# Fitting an antibody to a lysine-rich protein face

A surface crowded with lysines poses a chemical problem: a binder must cover charged groups that are well solvated by water. This site on copper resistance protein C, from Gammaproteobacteria, mixes such charges with methionines, histidines and exposed backbone. The binder is an antibody Fv. All structures and binding changes described here are computational predictions, not experimental observations.

Target: MKKFKTLLAIAALTVSSSLFAHGMMNGSHPQDGAMMMEPTDRVEVNFAKPMKLVSLKVVDSSGKPVSIDFKRSKEAGTSFKAMIPSLKPDAYKVHWKAMGGDGHMMKGSFVFMQH

Starting Fv: VH: DVQLQESGPSLVKPSQTLSLTCSVTGDSITNNIWSWIRKFPGNRLEYMGYVADDGKIFYNPSLKSRISITRDTSKNQYYLDLNSVTTEDTATYYCANLDLEYWGQGTLVTVSA VL: DIVLTQSPATLSVTPGNSVSLSCRASQSFSGWIHWYQQKSHESPRLLIKYTNTRASGIPSRFSGSGSGTDFTLSINSVETEDFGMYFCQQDLNSLLTFGGGTKLEIK

Here is the predicted structure of the unmutated complex.
């Protein structure tokens, strides 16, 4: 059953994702590893200090990109959001890149499932 | 459709400055972050640096004392200047976006006396 | 710095056969591996991004996998148009680095 295999994959990804993303992003919507029971209408990325979000991409479990309403930020901030279309039930991965005040790039990712 | 095209001299003498232009069409240069990459004889690729949409720069530390990346938003162009070249700077130079999805055609620059 | 080592340096294959190209990182890292193809007299072409995601328009015979220090580009049923250079690239921070490349050539 795909649900059984999905749960095992989520556990493994959660361990890797928490080590990977821990240093820069301090929160997201959906929360990393979340199982979304209601329709997800946006993606949010939050930072512990002001950053400029320069790339935000969402892919499904097959790696196919989801079209999102993302505009490259002109100002530094600690919270960014982008609206997304109606998602079919699947596992999704969000990839972000952010630039600090010195112009250096940091990046990370998080995952969520949509029912 | 974003397109990038490198232009500049194909031959530069040692100790001179290598100067290249990247012309961007299909998008405003202020809406993206733009890179320079070079490929040496023998197929080694080197990331040189970028210029951001607000003008901030990043340079590869190995080039930091010699490299300058600038832009002219009125011409929708960005530029590479590499000072004090030697024959070891002979390479094909590419412009590309930050995610390296769009590449120019590449321009071979030979550094020779 | 993360150093990427690609192997083999050259891979000879008869069209129709499948191949795997290796990219090894000098240490485990939390970033991504991307893969590029470069044919003679052409610019690099993005094949795989984020380790396992095909770029737009890339045939399904190309796939990427790996984690930690070991990453692989697989090409099922190689076609004559696939011959050329293949590069992996790490994407962790501002400084992007590339592997030394694997040349895929006709046997």
């Amino acid at each position: 059953m795909k649900k059984f295999k999905t749960l095992l994959a989520i556990a493994a990804l959660t361990v890797s994702s928490s080590l990977f993303a821990h240093g820069m992003m301090n929160g997201s919507h959906p929360q990393d590893g979340a199982m979304m029971m209601e329709p997800t209408d946006r993606v949010e990325v939050n930072f512990a200090k002001p950053m400029k979000l320069v790339s935000l991409k969402v892919v499904d479990s097959s790696g196919k990109p989801v079209s999102i309403d993302f505009k490259r930020s002109k100002e530094a901030g600690t919270s960014f959001k982008a609206m997304i279309p109606s998602l079919k039930p699947d596992a999704y991965k969000v990839h972000w890149k952010a630039m600090g005040g010195d112009g250096h790039m940091m990046k990370g990712s998080f995952v969520f499932m949509q029912h | 459709d974003v397109q990038l095209q490198e232009s500049g001299p194909s031959l530069v003498k040692p100790s001179q400055t290598l100067s290249l232009t990247c012309s961007v069409t299909g998008d405003s240069i202020t809406n993206n972050i733009w890179s320079w990459i070079r490929k040496f004889p023998g197929n080694r690729l080197e990331y040189m640096g970028y210029v951001a949409d607000d003008g901030k720069i990043f340079y590869n530390p190995s080039l930091k004392s010699r490299i300058s990346i600038t832009r002219d938003t009125s011409k929708n162009q960005y530029y590479l200047d590499l000072n004090s070249v030697t024959t070891e700077d002979t390479a094909t130079y590419y412009c590309a976006n930050l995610d390296l999805e769009y590449w120019g055609q590449g321009t071979l620059v030979t550094v020779s006396a | 710095d993360i150093v990427l080592t690609q192997s083999p340096a050259t891979l000879s294959v008869t069209p129709g056969n499948s191949v795997s190209l290796s990219c090894r990182a000098s240490q485990s890292f939390s970033g991504w591996i991307h893969w590029y193809q470069q044919k003679s007299h052409e610019s690099p072409r993005l094949l795989i991004k984020y380790t396992n995601t095909r770029a737009s328009g890339i045939p399904s015979r190309f796939s990427g996998s790996g984690s930690g220090t070991d990453f692989t580009l697989s090409i099922n049923s190689v076609e004559t148009e696939d011959f050329g250079m293949y590069f992996c690239q790490q994407d962790l921070n501002s400084l992007l680095t590339f592997g030394g490349g694997t040349k895929l050539e006709i046997k």

Numbering is sequential along each chain. Antibody residues are marked heavy or light, and unmarked residues belong to the target. Each mutant is built from, and compared with, the incumbent, the best design so far.

## Contacts with the basic side chains

The first mutant changes heavy Asn32 to Asp, light Ser30 to Asp, light Gly31 to Asn and light Asp91 to Glu. The original residues respectively hydrogen-bond to Arg72, rest against Phe20, graze Lys107, and engage both Lys97 and Lys107. The modelled interface improves, and all four edits are kept. Heavy Asp32 forms a salt bridge with Arg72, while light Glu91 preserves its predecessor's contacts. Better charge complementarity is a plausible cause, though no edit is isolated.

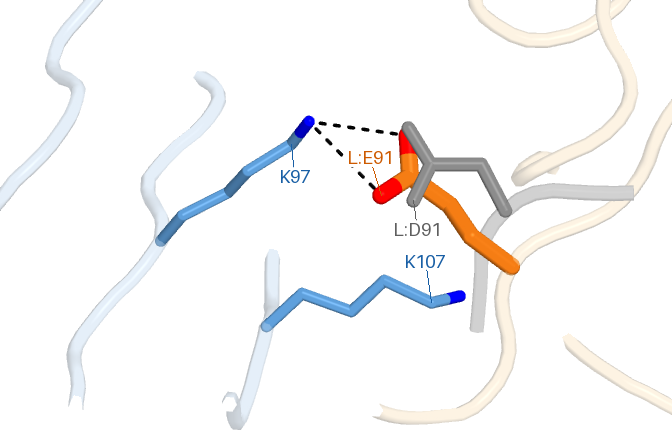
Light Asp91 to Glu beside Lys97 and Lys107, with the old side chain gray, the new one orange and target residues blue. Each close-up shows one of several predicted models, with close polar atoms joined by dashes; only those that persist from model to model count as bonds in the text.

Next come heavy Ile33 to Val, heavy Lys56 to Leu, heavy Asp99 to Val and light Glu91 to Asp. The isoleucine touches Val54, the lysine lies along Gly101 and Gly103, and both acids pair with Lys97. This mutant is expected to be a much weaker binder. It has no reliable pose, so blaming the loss of an acid beside Lys97 remains conjecture.

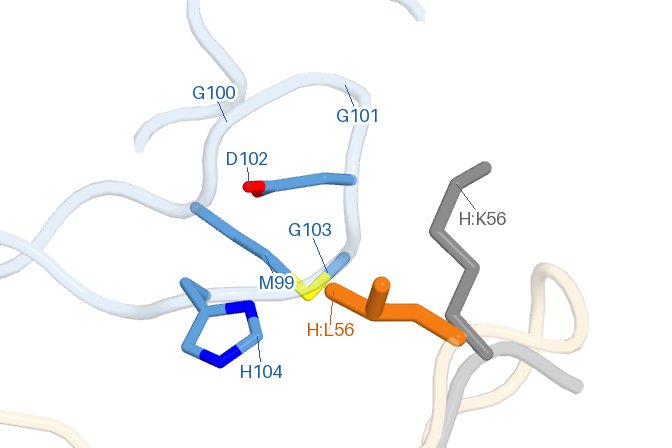
Heavy Lys56 to Leu, overlaid on the incumbent's pose near Gly101 and Gly103.

Heavy Asp54 to Ser and light Tyr50 to Val alter a salt-bridge partner of Lys52 and a ring lying against His95. The pair is expected to reduce affinity. Light Val50 still reaches His95, but heavy Ser54 makes no lasting contact, suggesting that the missing bridge contributes.

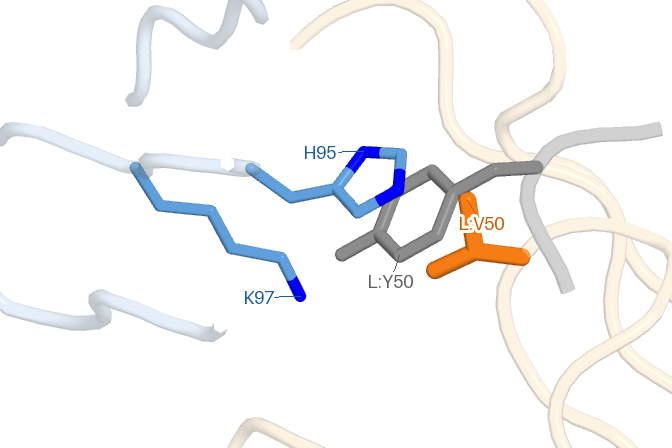
Light Tyr50 to Val beside His95 and Lys97.

Another mutant combines heavy Asp53 to Leu, heavy Phe58 to Asp and light Glu91 to Asp, at positions that meet Lys52, His104 and Lys97, respectively. The modelled interface deteriorates sharply, leaving no dependable placement. Removing both a salt bridge and an aromatic contact may be responsible.

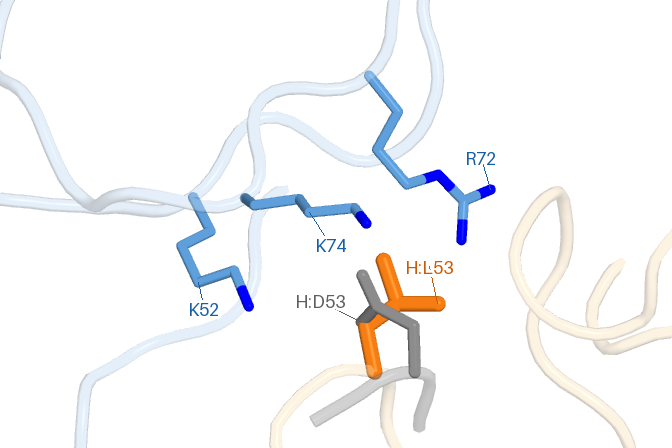
Heavy Asp53 to Leu, overlaid on the incumbent's pose near Lys52, Arg72 and Lys74.

Heavy Asn31 to Tyr, heavy Asp53 to Gln and heavy Asp54 to Tyr replace a residue that brushes Arg72 and both acids paired with Lys52. A far weaker binder is expected. The geometry is uncertain, but depriving Lys52 of both countercharges is a likely cost.

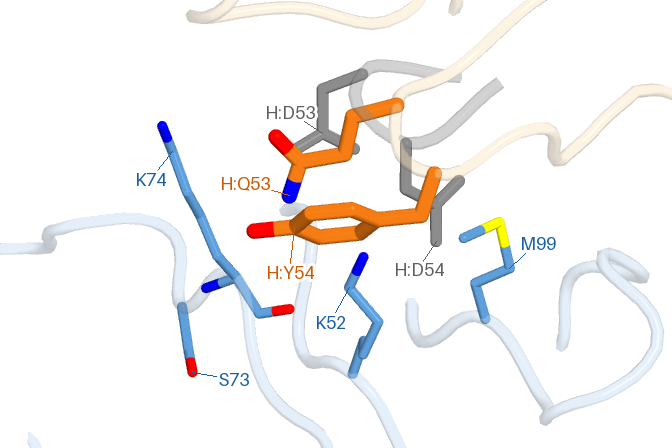
Heavy Asp53 to Gln and heavy Asp54 to Tyr, overlaid on the incumbent's pose near Lys52 and Lys74.

## Packing around His95 and Met105

Light Trp32 covers Lys107 and Gly108, light Tyr50 meets His95, and light Leu92 touches Phe20. The edits are light Trp32 to Tyr, light Tyr50 to Leu and light Leu92 to Thr. Together they are expected to enhance affinity, and this mutant becomes the incumbent. Light Tyr32 hydrogen-bonds to the Gly108 backbone, light Leu50 retains the His95 contact, and light Thr92 only skims Lys107. This comparison alone cannot apportion the gain.

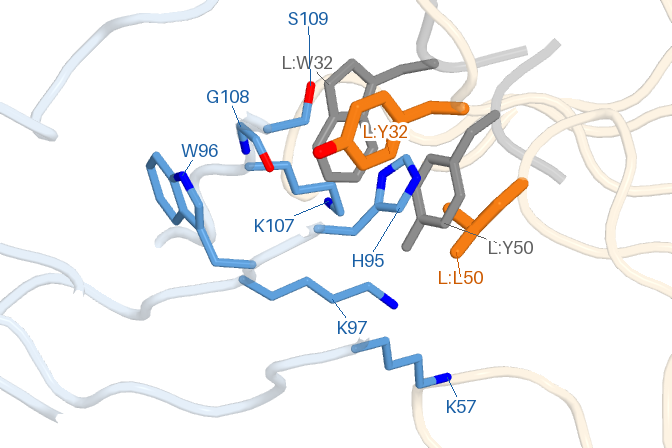
Light Trp32 to Tyr and light Tyr50 to Leu near His95, Lys107 and Gly108.

Heavy Leu98 to Phe and light Ser94 to Leu change two neighbors of Met105: the leucine presses against it, and the serine hydrogen-bonds to its backbone. The modelled interface deteriorates greatly, and no trustworthy pose emerges. The larger side chains may crowd the methionine.

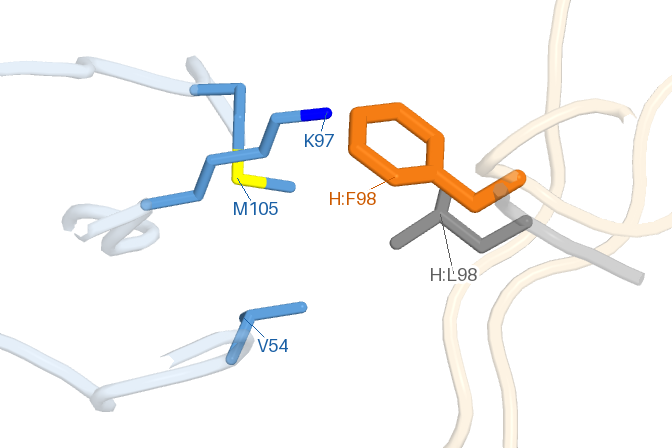
Heavy Leu98 to Phe among Val54, Lys97 and Met105.

Heavy Tyr50 to Ile is paired with heavy Ile57 to Thr. The tyrosine lies against Met105 and hydrogen-bonds to the backbones of Gly103 and Met105, whereas heavy Ile57 merely grazes Asp102 and Gly103. Affinity is expected to fall steeply. The pose is unresolved, but losing the tyrosine's ring and hydroxyl seems the likelier cause.

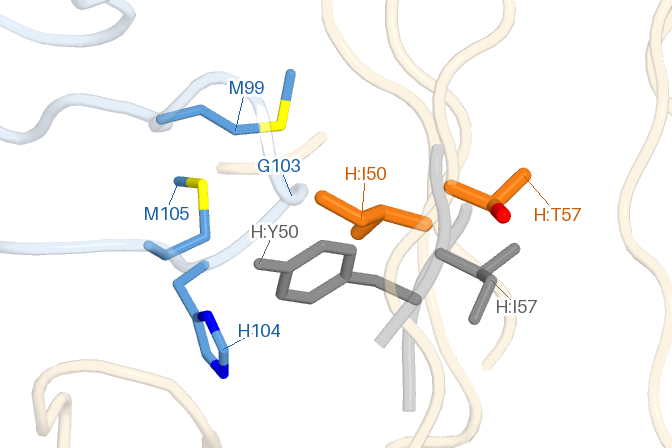
Heavy Tyr50 to Ile and heavy Ile57 to Thr near Gly103 and Met105.

Heavy Ile57 to Ser revisits that marginal contact, alongside light Glu91 to Tyr, which replaces a partner of Lys97 and Lys107. The mutant is expected to bind much more weakly and cannot be placed with confidence. The lost charge pair is a reasonable suspect, although both mutants with a polar residue at heavy position 57 fare badly.

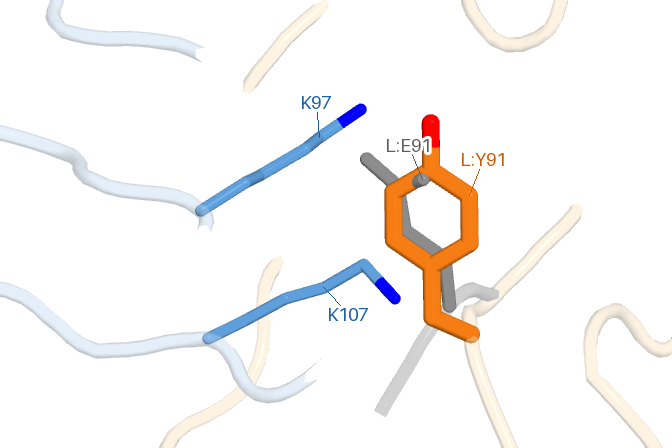
Light Glu91 to Tyr, overlaid on the incumbent's pose beside Lys97 and Lys107.

Light Tyr32 to Trp and light Thr92 to Leu reverse two earlier edits. Both outgoing residues touch Lys107, and the tyrosine also bonds to Gly108. The modelled interface improves, and both reversions are kept. Light Trp32 spans His95, Trp96, Lys97 and Lys107, while light Asp30 gains a hydrogen bond to Ser109. Broad packing may outweigh the tyrosine's hydrogen bond. This incumbent differs from the first mutant only by light Tyr50 to Leu, which marks that edit as favorable.

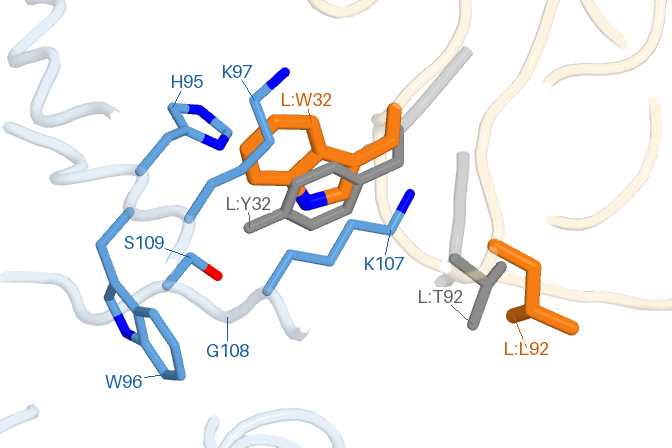
Light Tyr32 to Trp and light Thr92 to Leu near His95, Trp96, Lys97 and Lys107.

Heavy Phe58 to Met and light Leu50 to Val alter the contacts with His104 and His95, respectively. They are expected to reduce affinity greatly. Heavy Met58 finds no stable partner, and although light Val50 still meets His95, light Asp30 loses Lys93 and Ser109, and light Thr53 loses its bond to Gly63. These wider losses suggest that the light chain shifts.

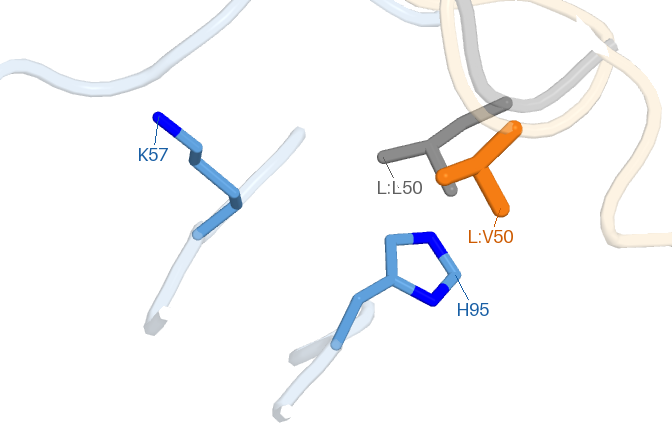
Light Leu50 to Val beside Lys57 and His95.

A broader mutant carries heavy Phe58 to Asp, heavy Leu98 to Lys, light Asp30 to Tyr and light Trp32 to Leu. The outgoing heavy residues touch His104 and Met105, the light aspartate engages Lys93 and Ser109, and the tryptophan covers the patch around His95. The modelled interface deteriorates severely, with no credible pose. Placing charges at packing positions while shrinking the tryptophan probably sacrifices too much nonpolar contact.

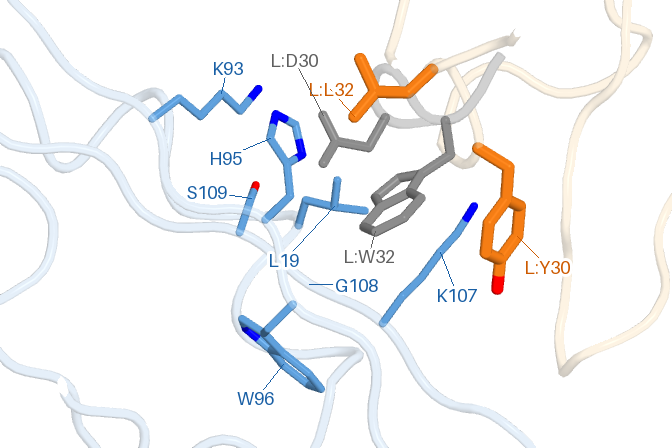
Light Trp32 to Leu and light Asp30 to Tyr, overlaid on the incumbent's pose near Lys93, His95 and Ser109.

## Loops facing Lys52, Lys57 and Lys107

Heavy Asp54 to Tyr, light Leu50 to Thr and light Ser94 to Arg replace partners of Lys52, His95 and the Met105 backbone. The result is expected to be a far weaker binder. Its contacts cannot be assigned, but removing an acid and adding a cation plausibly suits this basic surface poorly.

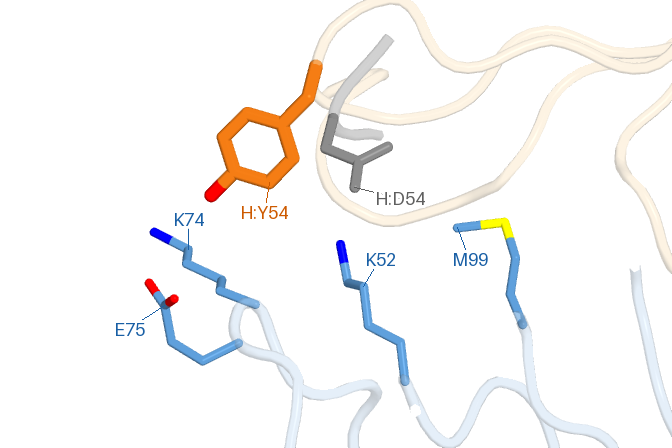
Heavy Asp54 to Tyr, overlaid on the incumbent's pose near Lys52 and Lys74.

Light Phe29 to Val changes a residue with no persistent target contact, and light Asn93 to Gly changes one that just reaches Met105. These edits are expected to enhance affinity, and both pass into the incumbent. The backbone of light Gly93 hydrogen-bonds to Lys107 and light Asn31 bonds to His95, while light Ser94 releases Met105. The loops may settle differently, perhaps helped by glycine's conformational freedom.

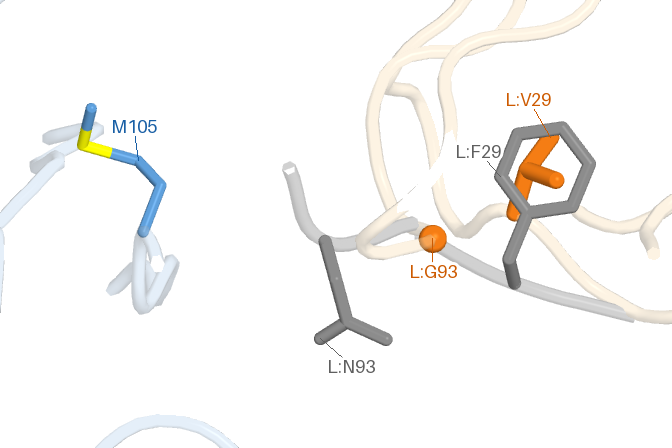
Light Asn93 to Gly and light Phe29 to Val, shown with Met105.

Heavy Asp99 bridges Lys57 and Lys97, and light Leu50 rests on His95. With heavy Asp99 to Glu and light Leu50 to Pro, the modelled interface deteriorates markedly. Heavy Glu99 pairs only with Lys97, light Pro50 still touches His95, and light Lys49 now lies near the like charge of Lys97 instead of Lys57. The longer acid may fit poorly between the lysines, or proline may distort its loop.

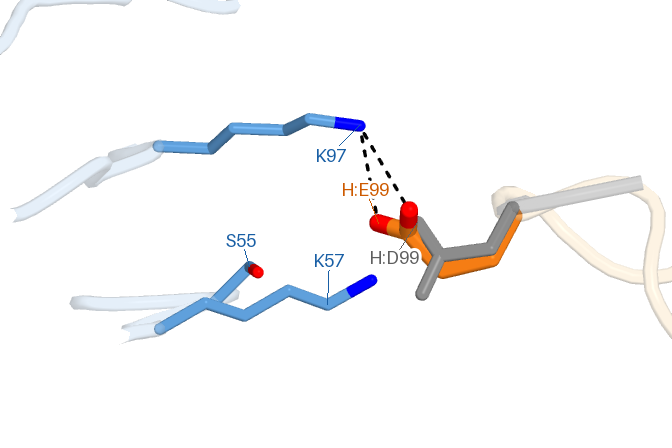
Heavy Asp99 to Glu beside Lys57 and Lys97.

Heavy Asp53 to Gly and heavy Asp54 to Glu both face Lys52, which the former residue now only brushes and the latter holds in a salt bridge. A large loss of affinity is expected. Heavy Gly53 makes no sustained contact, and heavy Glu54 scarcely meets Lys52 despite keeping its charge. Side-chain length or a loosened loop could explain the broken bridge.

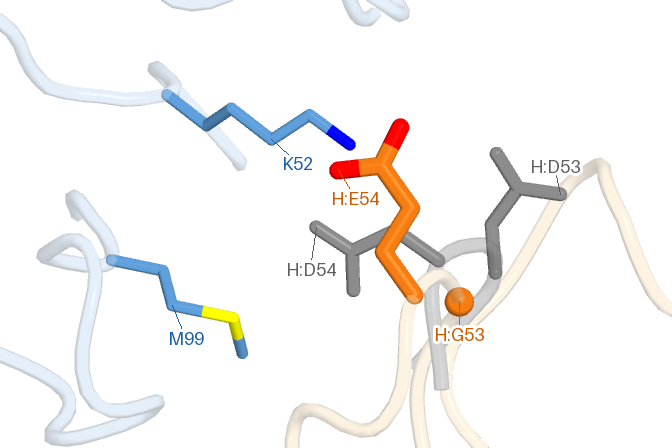
Heavy Asp54 to Glu and heavy Asp53 to Gly near Lys52 and Met99.

## The whole interface

The best design carries heavy Asn32 to Asp and, in the light chain, Phe29 to Val, Ser30 to Asp, Gly31 to Asn, Tyr50 to Leu, Asp91 to Glu and Asn93 to Gly. Its pose is confidently predicted, and it is expected to be a much stronger binder than the starting Fv.

Final Fv: VH: DVQLQESGPSLVKPSQTLSLTCSVTGDSITNDIWSWIRKFPGNRLEYMGYVADDGKIFYNPSLKSRISITRDTSKNQYYLDLNSVTTEDTATYYCANLDLEYWGQGTLVTVSA VL: DIVLTQSPATLSVTPGNSVSLSCRASQSVDNWIHWYQQKSHESPRLLIKLTNTRASGIPSRFSGSGSGTDFTLSINSVETEDFGMYFCQQELGSLLTFGGGTKLEIK

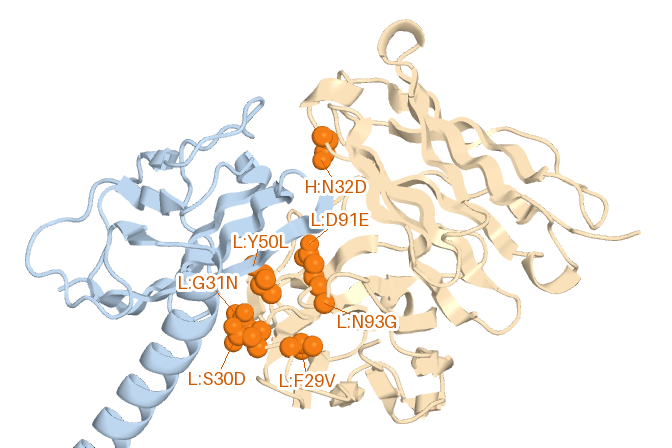
The final complex, with the target pale blue, the antibody pale orange and side chains that differ from the start as orange spheres.

The predictions favor precisely placed acids: heavy Asp32 at Arg72, heavy Asp54 at Lys52, heavy Asp99 between Lys57 and Lys97, light Asp30 at Lys93 and light Glu91 at Lys97. Among these charges, they favor aromatic rings, with heavy Tyr50 on Met105, heavy Phe58 on His104 and light Trp32 across His95 and Lys107. Aliphatic side chains complete the packing, with heavy Ile33 on Val54, heavy Leu98 on Met105 and light Leu50 on His95, while light Gly93 offers its backbone to Lys107.

Because the edits come in groups, most individual preferences remain inferences. On that evidence, the predictions disfavor neutralizing the bridging acids, lengthening heavy Asp54 or heavy Asp99, replacing the three aromatic residues with nonaromatic ones, and adding bulk or charge beside Met105.